# Fitting a minibinder to a helix-turn-helix regulator

How can a small helical protein cover a greasy patch while satisfying the polar groups around it? On this helix-turn-helix transcriptional regulator from Lactobacillaceae, the site combines leucine, phenylalanine and methionine side chains with acidic residues and exposed backbone. A binder must accommodate them all.

Target sequence: MSFKDDIKTLRRQSNLTQEALAQKLHVTRQTVSTWETGKNMPSLETLHALSQLFNISLEKLLFNEEIAMKKDNIVVGLLV

Starting binder, 79 residues: SKEKKLKELAKRMKKKGFSEKEIKRIVSRLRFIFAKDEKRGERAVKRFMDSYGMSEEEAWDYILDAYRAELQLKEKEAQ

Predicted complex (target, then binder):
């Protein structure tokens, strides 16, 4: 799972639109879209804000490999 | 080995201008992370490379800079 996919998954799991996330982080919606499409990485300040907003450690945000797969599998019912 | 990688990253942080205190704290955190799985760092770096097309060195710089920024913010909050 790539880092851009983790950002998208965390946003969706929090029931936030790109616009709503952008407003909470004080960036444009287009900026959020660039993180999720791989055009730009979040700034270091933004990365810290994401950690706080999603209530996950910087370690999990940088190194976690399974957040999205575990939730997606349960919600979508892929392993029925 | 993980200690060889940690020494390489410490040298890189020194070249980037990190203080000795910052280097010690970041190395300590990375040592715990690598203890879980020695290749965890390589996999995390690859995730950034795949997402944004950055080099391995750029991905490590991002990770090291992120921890430095966190340490600086936590020190201000503790004061």
């Amino acid at each position: 799972m790539s880092f851009k996919d983790d950002i998208k998954t965390l946003r969706r799991q929090s029931n936030l639109t790109q616009e709503a996330l952008a407003q909470k982080l004080h960036v444009t919606r287009q900026t959020v879209s660039t993180w999720e499409t791989g055009k730009n990485m979040p700034s270091l300040e933004t990365l810290h804000a994401l950690s706080q907003l999603f209530n996950i450690s910087l370690e999990k945000l940088l190194f976690n490999e399974e957040i999205a797969m575990k939730k997606d599998n349960i919600v979508v019912g892929l392993l029925v | 080995s993980k200690e060889k990688k940690l020494k390489e990253l410490a040298k890189r942080m020194k070249k980037k201008g990190f203080s000795e205190k910052e280097i010690k704290r970041i190395v300590s955190r990375l040592r715990f992370i690598f203890a879980k799985d020695e290749k965890r760092g390589e996999r995390a770096v690859k995730r950034f490379m795949d997402s944004y097309g950055m080099s391995e060195e750029e991905a490590w710089d991002y990770i090291l800079d992120a921890y430095r920024a966190e340490l600086q913010l936590k020190e201000k909050e503790a004061q």

All structures and binding outcomes here are computed estimates, and none has been measured. Each variant is built on and compared with the reference, the best design so far.

## 1. R47W

Problem: True or false: R47W strengthens predicted binding to the target.

Solution: False; predicted binding is essentially unchanged. Binder Arg47, in helix 3, forms a salt bridge with target Asp6 and lies against target Glu65. Uncharged tryptophan gives up both and rests on target Ser2. Elsewhere, binder Arg29 replaces Arg40 as a partner of target Glu59. The bridge to target Asp6 appears dispensable, and the reference stays.

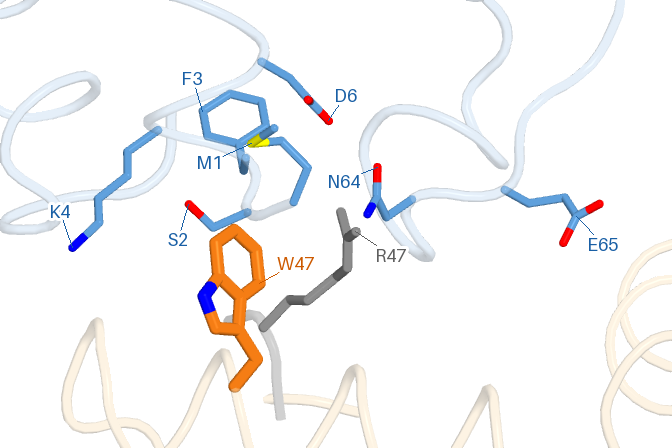
R47W near target Ser2, Asp6 and Glu65, with the old side chain gray, the new one orange and target residues blue. Each close-up shows one of several predicted models, with close polar atoms joined by dashes; the text goes by what most predictions agree on, which may be fewer bonds.

## 2. K36E

Problem: I need a binder at least as good as the reference. Does K36E clear that bar?

Solution: Yes, it is predicted to match the reference, which stays. Binder Lys36, in helix 2, pairs with target Glu59, whereas glutamate finds no lasting partner. Binder Arg40 also loses that carboxylate, but Arg29 takes it up, which may cushion the charge reversal.

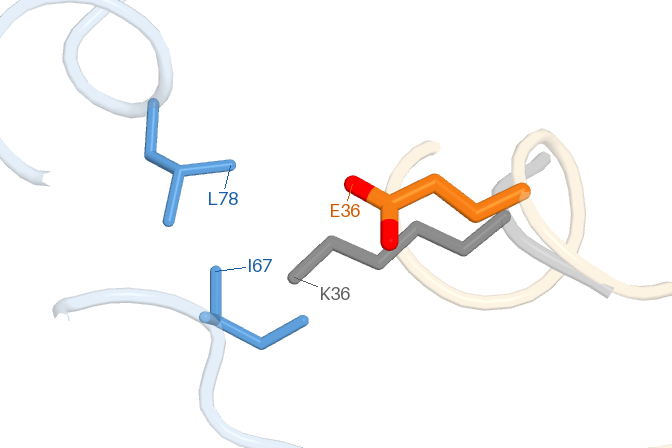
K36E with target Ile67 and Leu78, the old binder superimposed on the new pose.

## 3. A66L

Problem: Can I order A66L without expecting to lose binding?

Solution: No, predicted binding drops. Binder Ala66, in helix 4, only grazes target Leu44, Leu47, Leu58 and Leu62. Leucine presses against them all, seemingly a good hydrophobic match. However, binder Ile63 loses target Phe63 and binder Tyr52 loses target Trp35, suggesting that the added bulk disturbs the fit elsewhere.

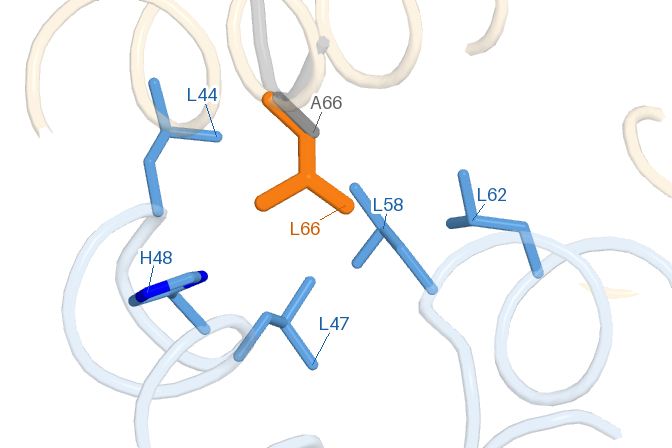
A66L among target Leu44, Leu47, Leu58 and Leu62.

## 4. F48D

Problem: True or false: F48D improves predicted binding.

Solution: False; the prediction is about the same, and the reference stays. Binder Phe48, in helix 3, sits against target Phe3 and Leu62. Aspartate leaves both and touches target Met41. A carboxylate would normally suit such greasy surroundings poorly, and the contacts do not clearly explain why it is tolerated.

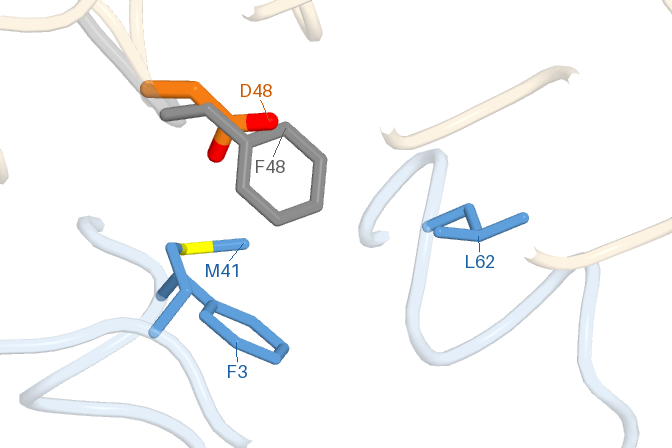
F48D beside target Phe3, Met41 and Leu62.

## 5. D65E

Problem: Does D65E give me a binder at least as good as the reference?

Solution: Yes, the two are level in the prediction, so the reference stays. Binder Asp65, in helix 4, leans on target Leu44, and glutamate does likewise. The extra methylene preserves the charge and reaches no new partner.

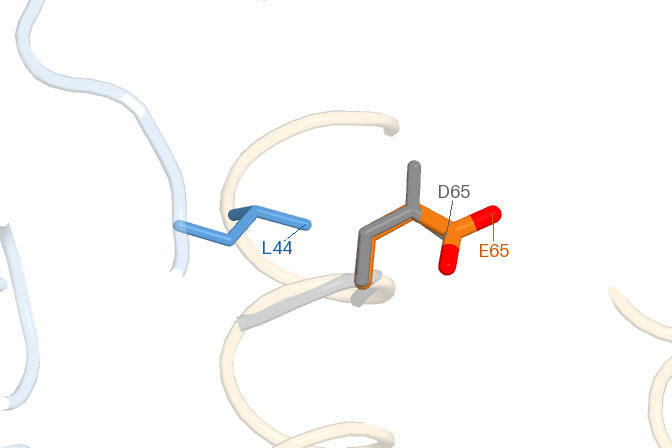
D65E next to target Leu44.

## 6. F48Q

Problem: Can I order F48Q and expect to keep the same binding?

Solution: No, binding is predicted to weaken. Glutamine retains the contact of binder Phe48 with target Phe3 but loses target Leu62, as does binder Tyr67. Binder Ala66 and Glu70 gain contacts with target His48. Lost hydrophobic packing alone cannot explain the drop, since aspartate gives up more and is tolerated.

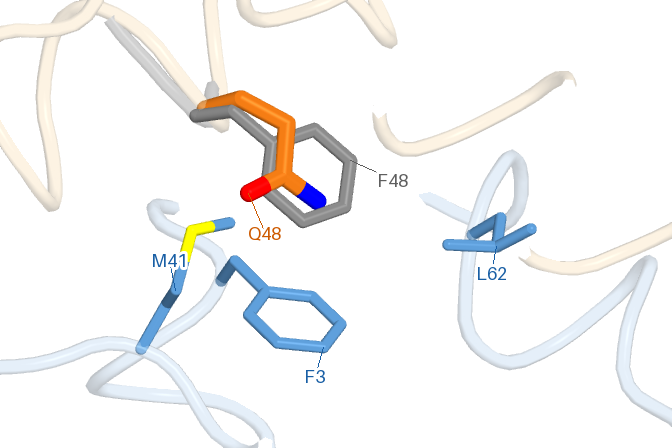
F48Q with target Phe3, Met41 and Leu62.

## 7. A35G

Problem: True or false: A35G tightens the modelled binding.

Solution: False; modelled binding hardly moves, and the reference stays. Neither alanine nor glycine at this position in binder helix 2 keeps a contact with the target. Glycine generally makes a helix less stable, but no cost is apparent here.

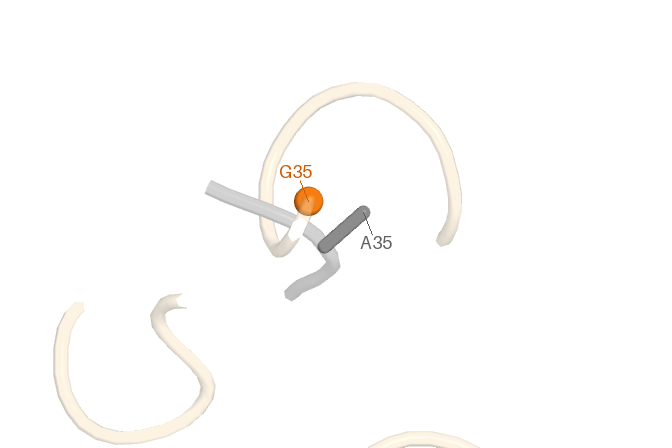
A35G, with no target residue close enough to draw.

## 8. R40T+A66M+E70W

Problem: I need to match or beat the reference. Does R40T+A66M+E70W manage that?

Solution: No, it is predicted to fall short. In binder helix 3, Thr40 exchanges the arginine's salt bridge to target Glu59 for contact with target Phe63. In helix 4, Met66 pushes against target Leu44, Leu47 and Leu62, while Trp70 touches target Leu58 as glutamate did. Binder Tyr62 loses target Leu44. Crowding at position 66 would agree with A66L, but no single replacement can be blamed.

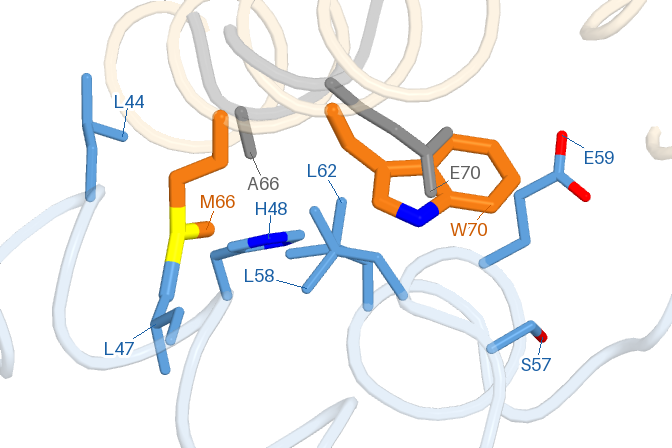
A66M+E70W near target Leu44, Leu47, Leu58 and Leu62, with the old binder overlaid on the new pose.

## 9. A66S

Problem: Can I order A66S without risking predicted binding?

Solution: Yes, binding should hold steady in the model, and the reference stays. The light contacts of binder Ala66 with the target leucines give way to a hydrogen bond from the backbone of Ser66 to target His48. Set beside leucine and methionine, serine suggests that small size matters more here than hydrophobicity.

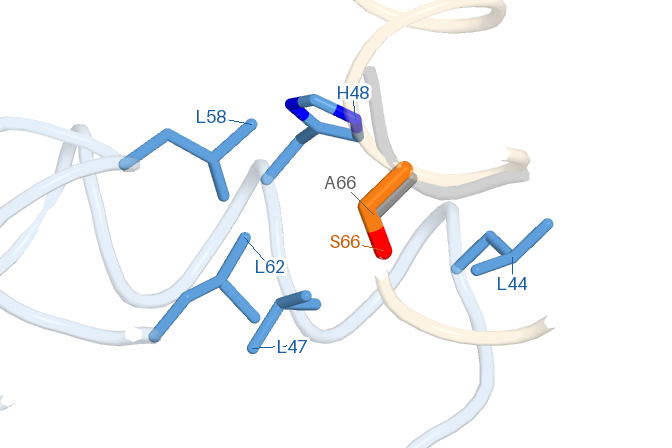
A66S beside target His48 and the surrounding leucines.

## 10. R43Y+R47F+Y52F

Problem: True or false: R43Y+R47F+Y52F strengthens predicted binding.

Solution: False; predicted binding gets weaker. All these replacements remove polar groups or charges from binder helix 3. Tyr43 loses the salt bridge to target Glu65, and Phe47 trades the bridge to target Asp6 for contact with target Ser2. Phe52 stays on the target loop around Asn40, but lacks the hydroxyl that bonds to the backbone of target Trp35. Binder Phe48 also leaves target Phe3 and Leu62. The losses may add up, though their shares cannot be separated.

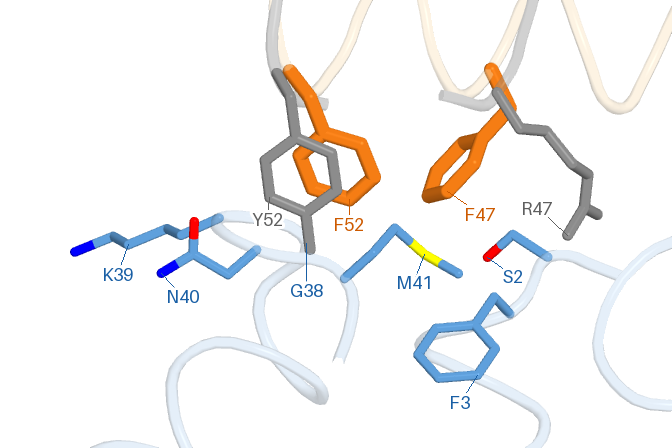
Y52F+R47F with target Ser2, Phe3 and Gly38 through Met41, the old binder superimposed on the new pose.

## 11. I63G

Problem: My binder must be no worse than the reference. Does I63G qualify?

Solution: No, its predicted binding is weaker. Binder Ile63, in helix 4, lies against the ring of target Phe63, and glycine has no side chain to offer. The likely costs are lost hydrophobic cover and a more flexible helix.

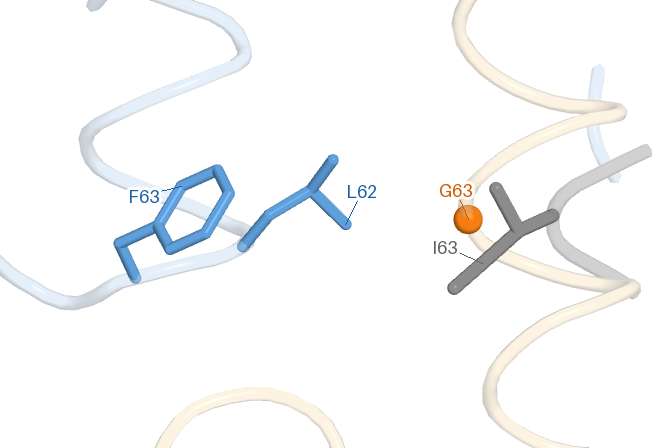
I63G opposite target Leu62 and Phe63.

## 12. Y62H

Problem: Can I order Y62H without expecting weaker binding?

Solution: No, computed binding drops. Binder Tyr62, in helix 4, nestles against target Met41, Leu44 and Leu47 and hydrogen-bonds to the backbone of target Pro42. Histidine keeps only the methionine contact. Its shorter, more polar ring apparently cannot both cover the leucines and reach the backbone.

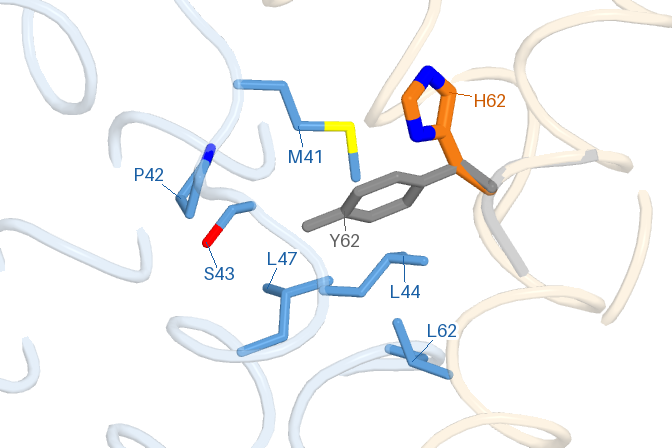
Y62H among target Met41, Pro42, Leu44 and Leu47.

## 13. S28E

Problem: True or false: S28E increases predicted affinity.

Solution: False; predicted affinity is essentially unchanged, and the reference stays. Binder Ser28, in helix 2, has no persistent target contact, and neither does glutamate. The new charge seems too remote to matter.

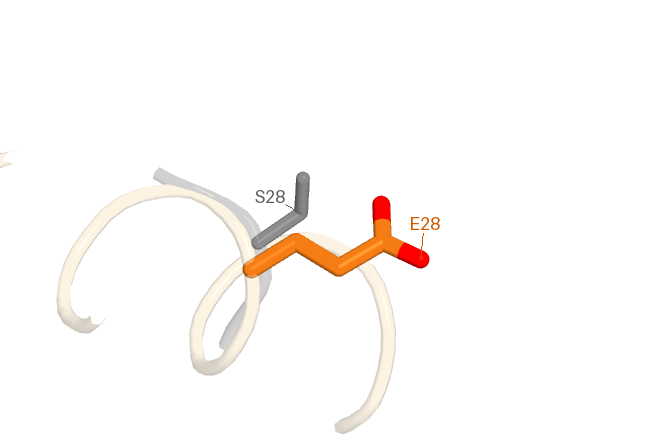
S28E, with no target residue near enough to show.

## 14. A44G

Problem: I need a binder at least as good as the reference. Does A44G clear that bar?

Solution: Yes, it is predicted to surpass it and becomes the reference. Binder Ala44, in helix 3, presses on target Phe63, while glycine only brushes target Leu62 and Phe63. Binder Leu30 now reaches target Phe63, and binder Arg29 replaces Arg40 at target Glu59. Removing the methyl may let the helices settle more comfortably, but the same shifts occur in variants that bring no gain, so they do not explain the result alone.

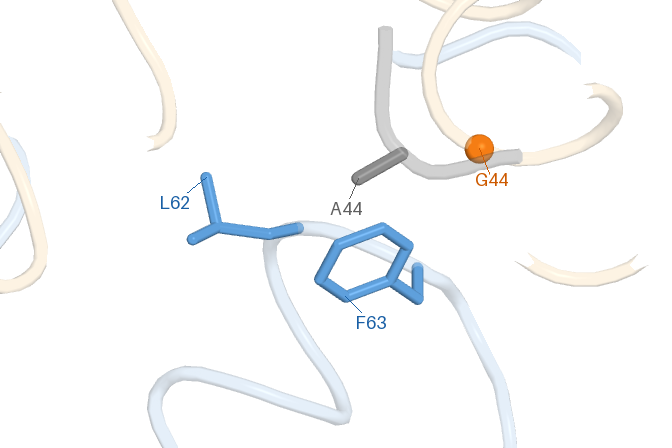
A44G facing target Leu62 and Phe63.

## 15. A69H

Problem: Can I order A69H without giving up predicted binding?

Solution: Yes, predicted binding improves, and this variant, which retains A44G, becomes the reference. Binder Ala69, in helix 4, scarcely reaches target Leu44. Histidine rests against both target Leu44 and Glu45. A polar ring plausibly suits this boundary between greasy and charged surface, extending the interface without displacing other contacts.

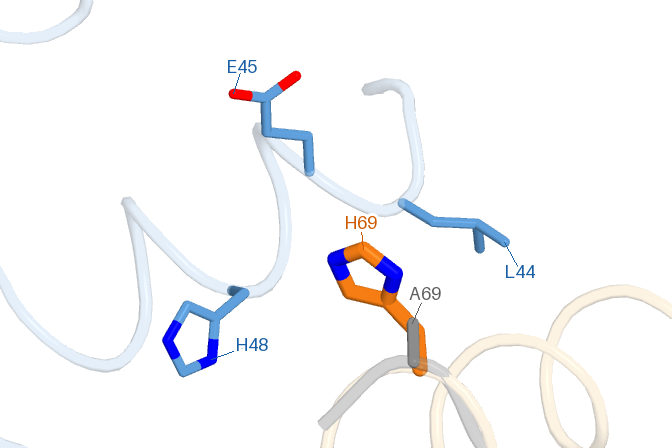
A69H beside target Leu44, Glu45 and His48.

## 16. F48Y

Problem: True or false: F48Y strengthens the computed interaction.

Solution: False; predicted binding is far weaker. Tyrosine keeps the contacts of binder Phe48 with target Phe3 and Leu62, adds target Met41 and hydrogen-bonds to the backbone of target Leu62. These apparent gains do not explain the large loss. Placing a hydroxyl on a rigid ring in this space may carry a cost that contacts do not reveal.

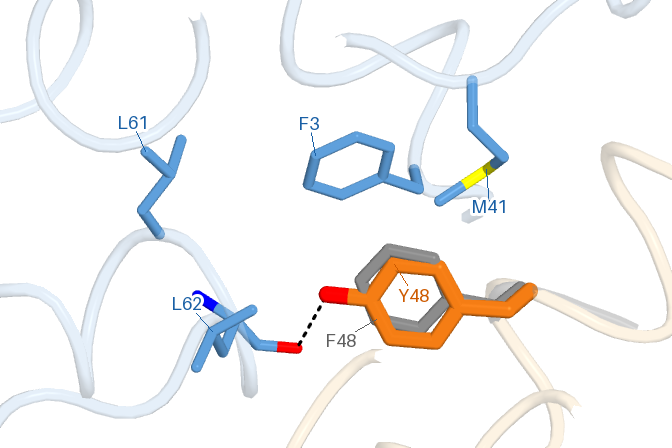
F48Y with target Phe3, Met41, Leu61 and Leu62.

## 17. Y52N

Problem: Does Y52N meet my requirement of at least equalling the reference?

Solution: Yes, it is predicted to match it, and the reference stays. Binder Tyr52 spans target Phe3, Gly38, Asn40 and Met41 and bonds to the backbone of target Trp35. Asparagine bonds instead to the backbone of target Gly38 and Asn40, while still touching target Met41. A small amide that satisfies this loop can apparently stand in for the ring.

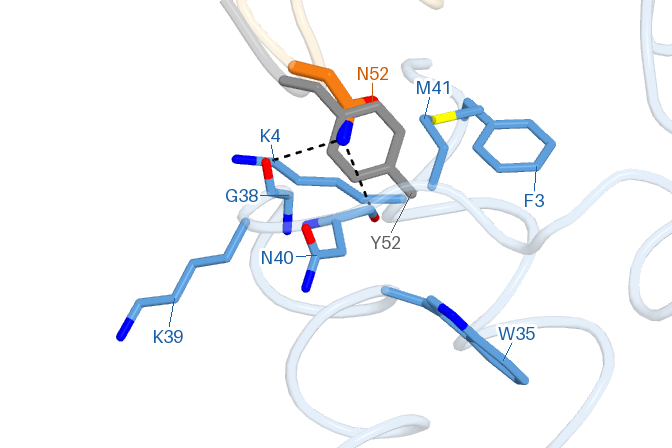
Y52N near target Trp35, Gly38, Asn40 and Met41.

## 18. F48R

Problem: Can I order F48R and expect binding to survive?

Solution: Yes, predicted binding holds steady, and the reference stays. Like binder Phe48, arginine lies against target Phe3 and Leu62, and it adds hydrogen bonds to the backbone of target Leu61 and Leu62. Its flexible chain may supply the packing while its tip finds polar partners. Binder Arg47 meanwhile loses target Phe3, Asp6 and Leu61, perhaps cancelling any gain.

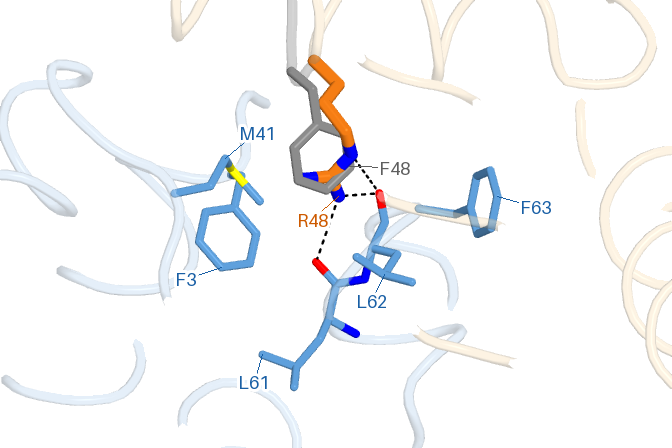
F48R beside target Phe3, Leu61 and Leu62.

## 19. I33V+E56R+Y67I

Problem: True or false: I33V+E56R+Y67I strengthens predicted binding.

Solution: True, predicted binding improves, and this variant becomes the reference. In binder helix 2, Val33 keeps target Glu59 and Phe63 but releases target Glu65. In helix 4, neither glutamate nor arginine at position 56 holds a target contact. Binder Tyr67 packs against target Leu58, Glu59, Leu62 and Phe63 and hydrogen-bonds to Glu59, whereas isoleucine only skims the leucines. Binder Arg43 takes over from Arg40 in pairing with target Glu65. Reduced crowding or a more positive overall charge could help, but no replacement can be credited separately.

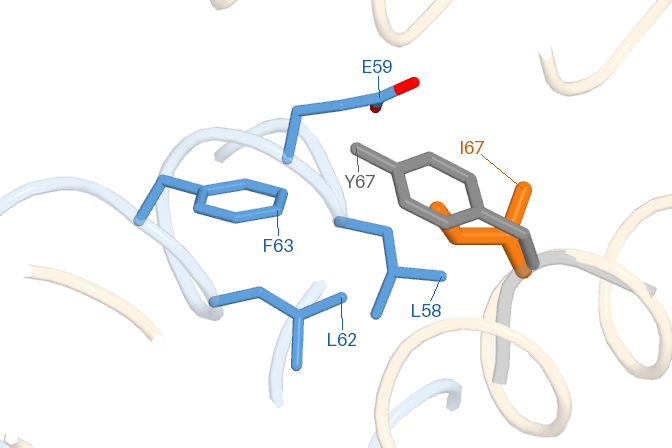
Y67I opposite target Leu58, Glu59, Leu62 and Phe63.

## What the target asks of a binder

The best design carries I33V+A44G+E56R+Y67I+A69H. It is predicted to bind far better than the start, with a confidently modelled interface.

Final sequence: SKEKKLKELAKRMKKKGFSEKEIKRIVSRLRFVFAKDEKRGERGVKRFMDSYGMSREEAWDYILDAIRHELQLKEKEAQ

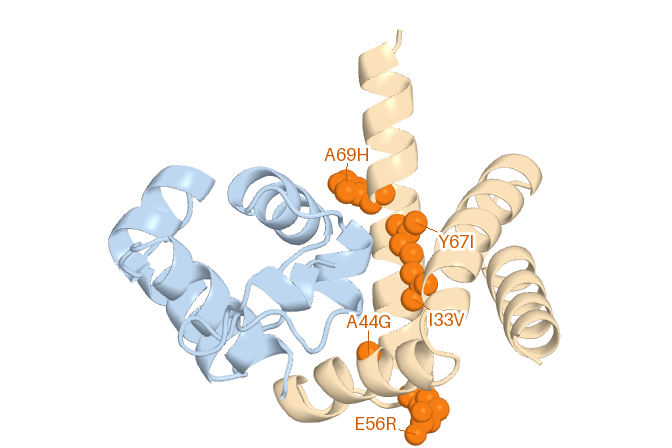
The final complex, with the target pale blue, the binder pale orange and side chains that differ from the start as orange spheres.

The predictions favor close hydrophobic cover without excess bulk. Binder Tyr62 supplies a ring for target Met41, Leu44 and Leu47 and a hydrogen bond to the backbone of target Pro42. Binder Ile63 covers target Phe63, joined by Leu30, Val33 and Trp60. Shrinking positions 62 and 63 to histidine and glycine, respectively, is disfavored. Small residues suit other spots: glycine at binder position 44, and alanine or serine, rather than leucine, at 66.

Around that center, the predictions favor polar partners. Binder His69 covers target Leu44 and Glu45, and position 52 accepts tyrosine or asparagine, each bonding to target backbone. Binder Arg29, Arg43 and Arg47 pair with target Glu59, Glu65 and Asp6, respectively. Individual salt bridges appear replaceable, but stripping several polar contacts together is risky.

At binder position 48, the predictions support keeping phenylalanine, tolerate arginine or aspartate, and disfavor glutamine and especially tyrosine. There, as at position 66, extra contacts do not guarantee stronger predicted binding.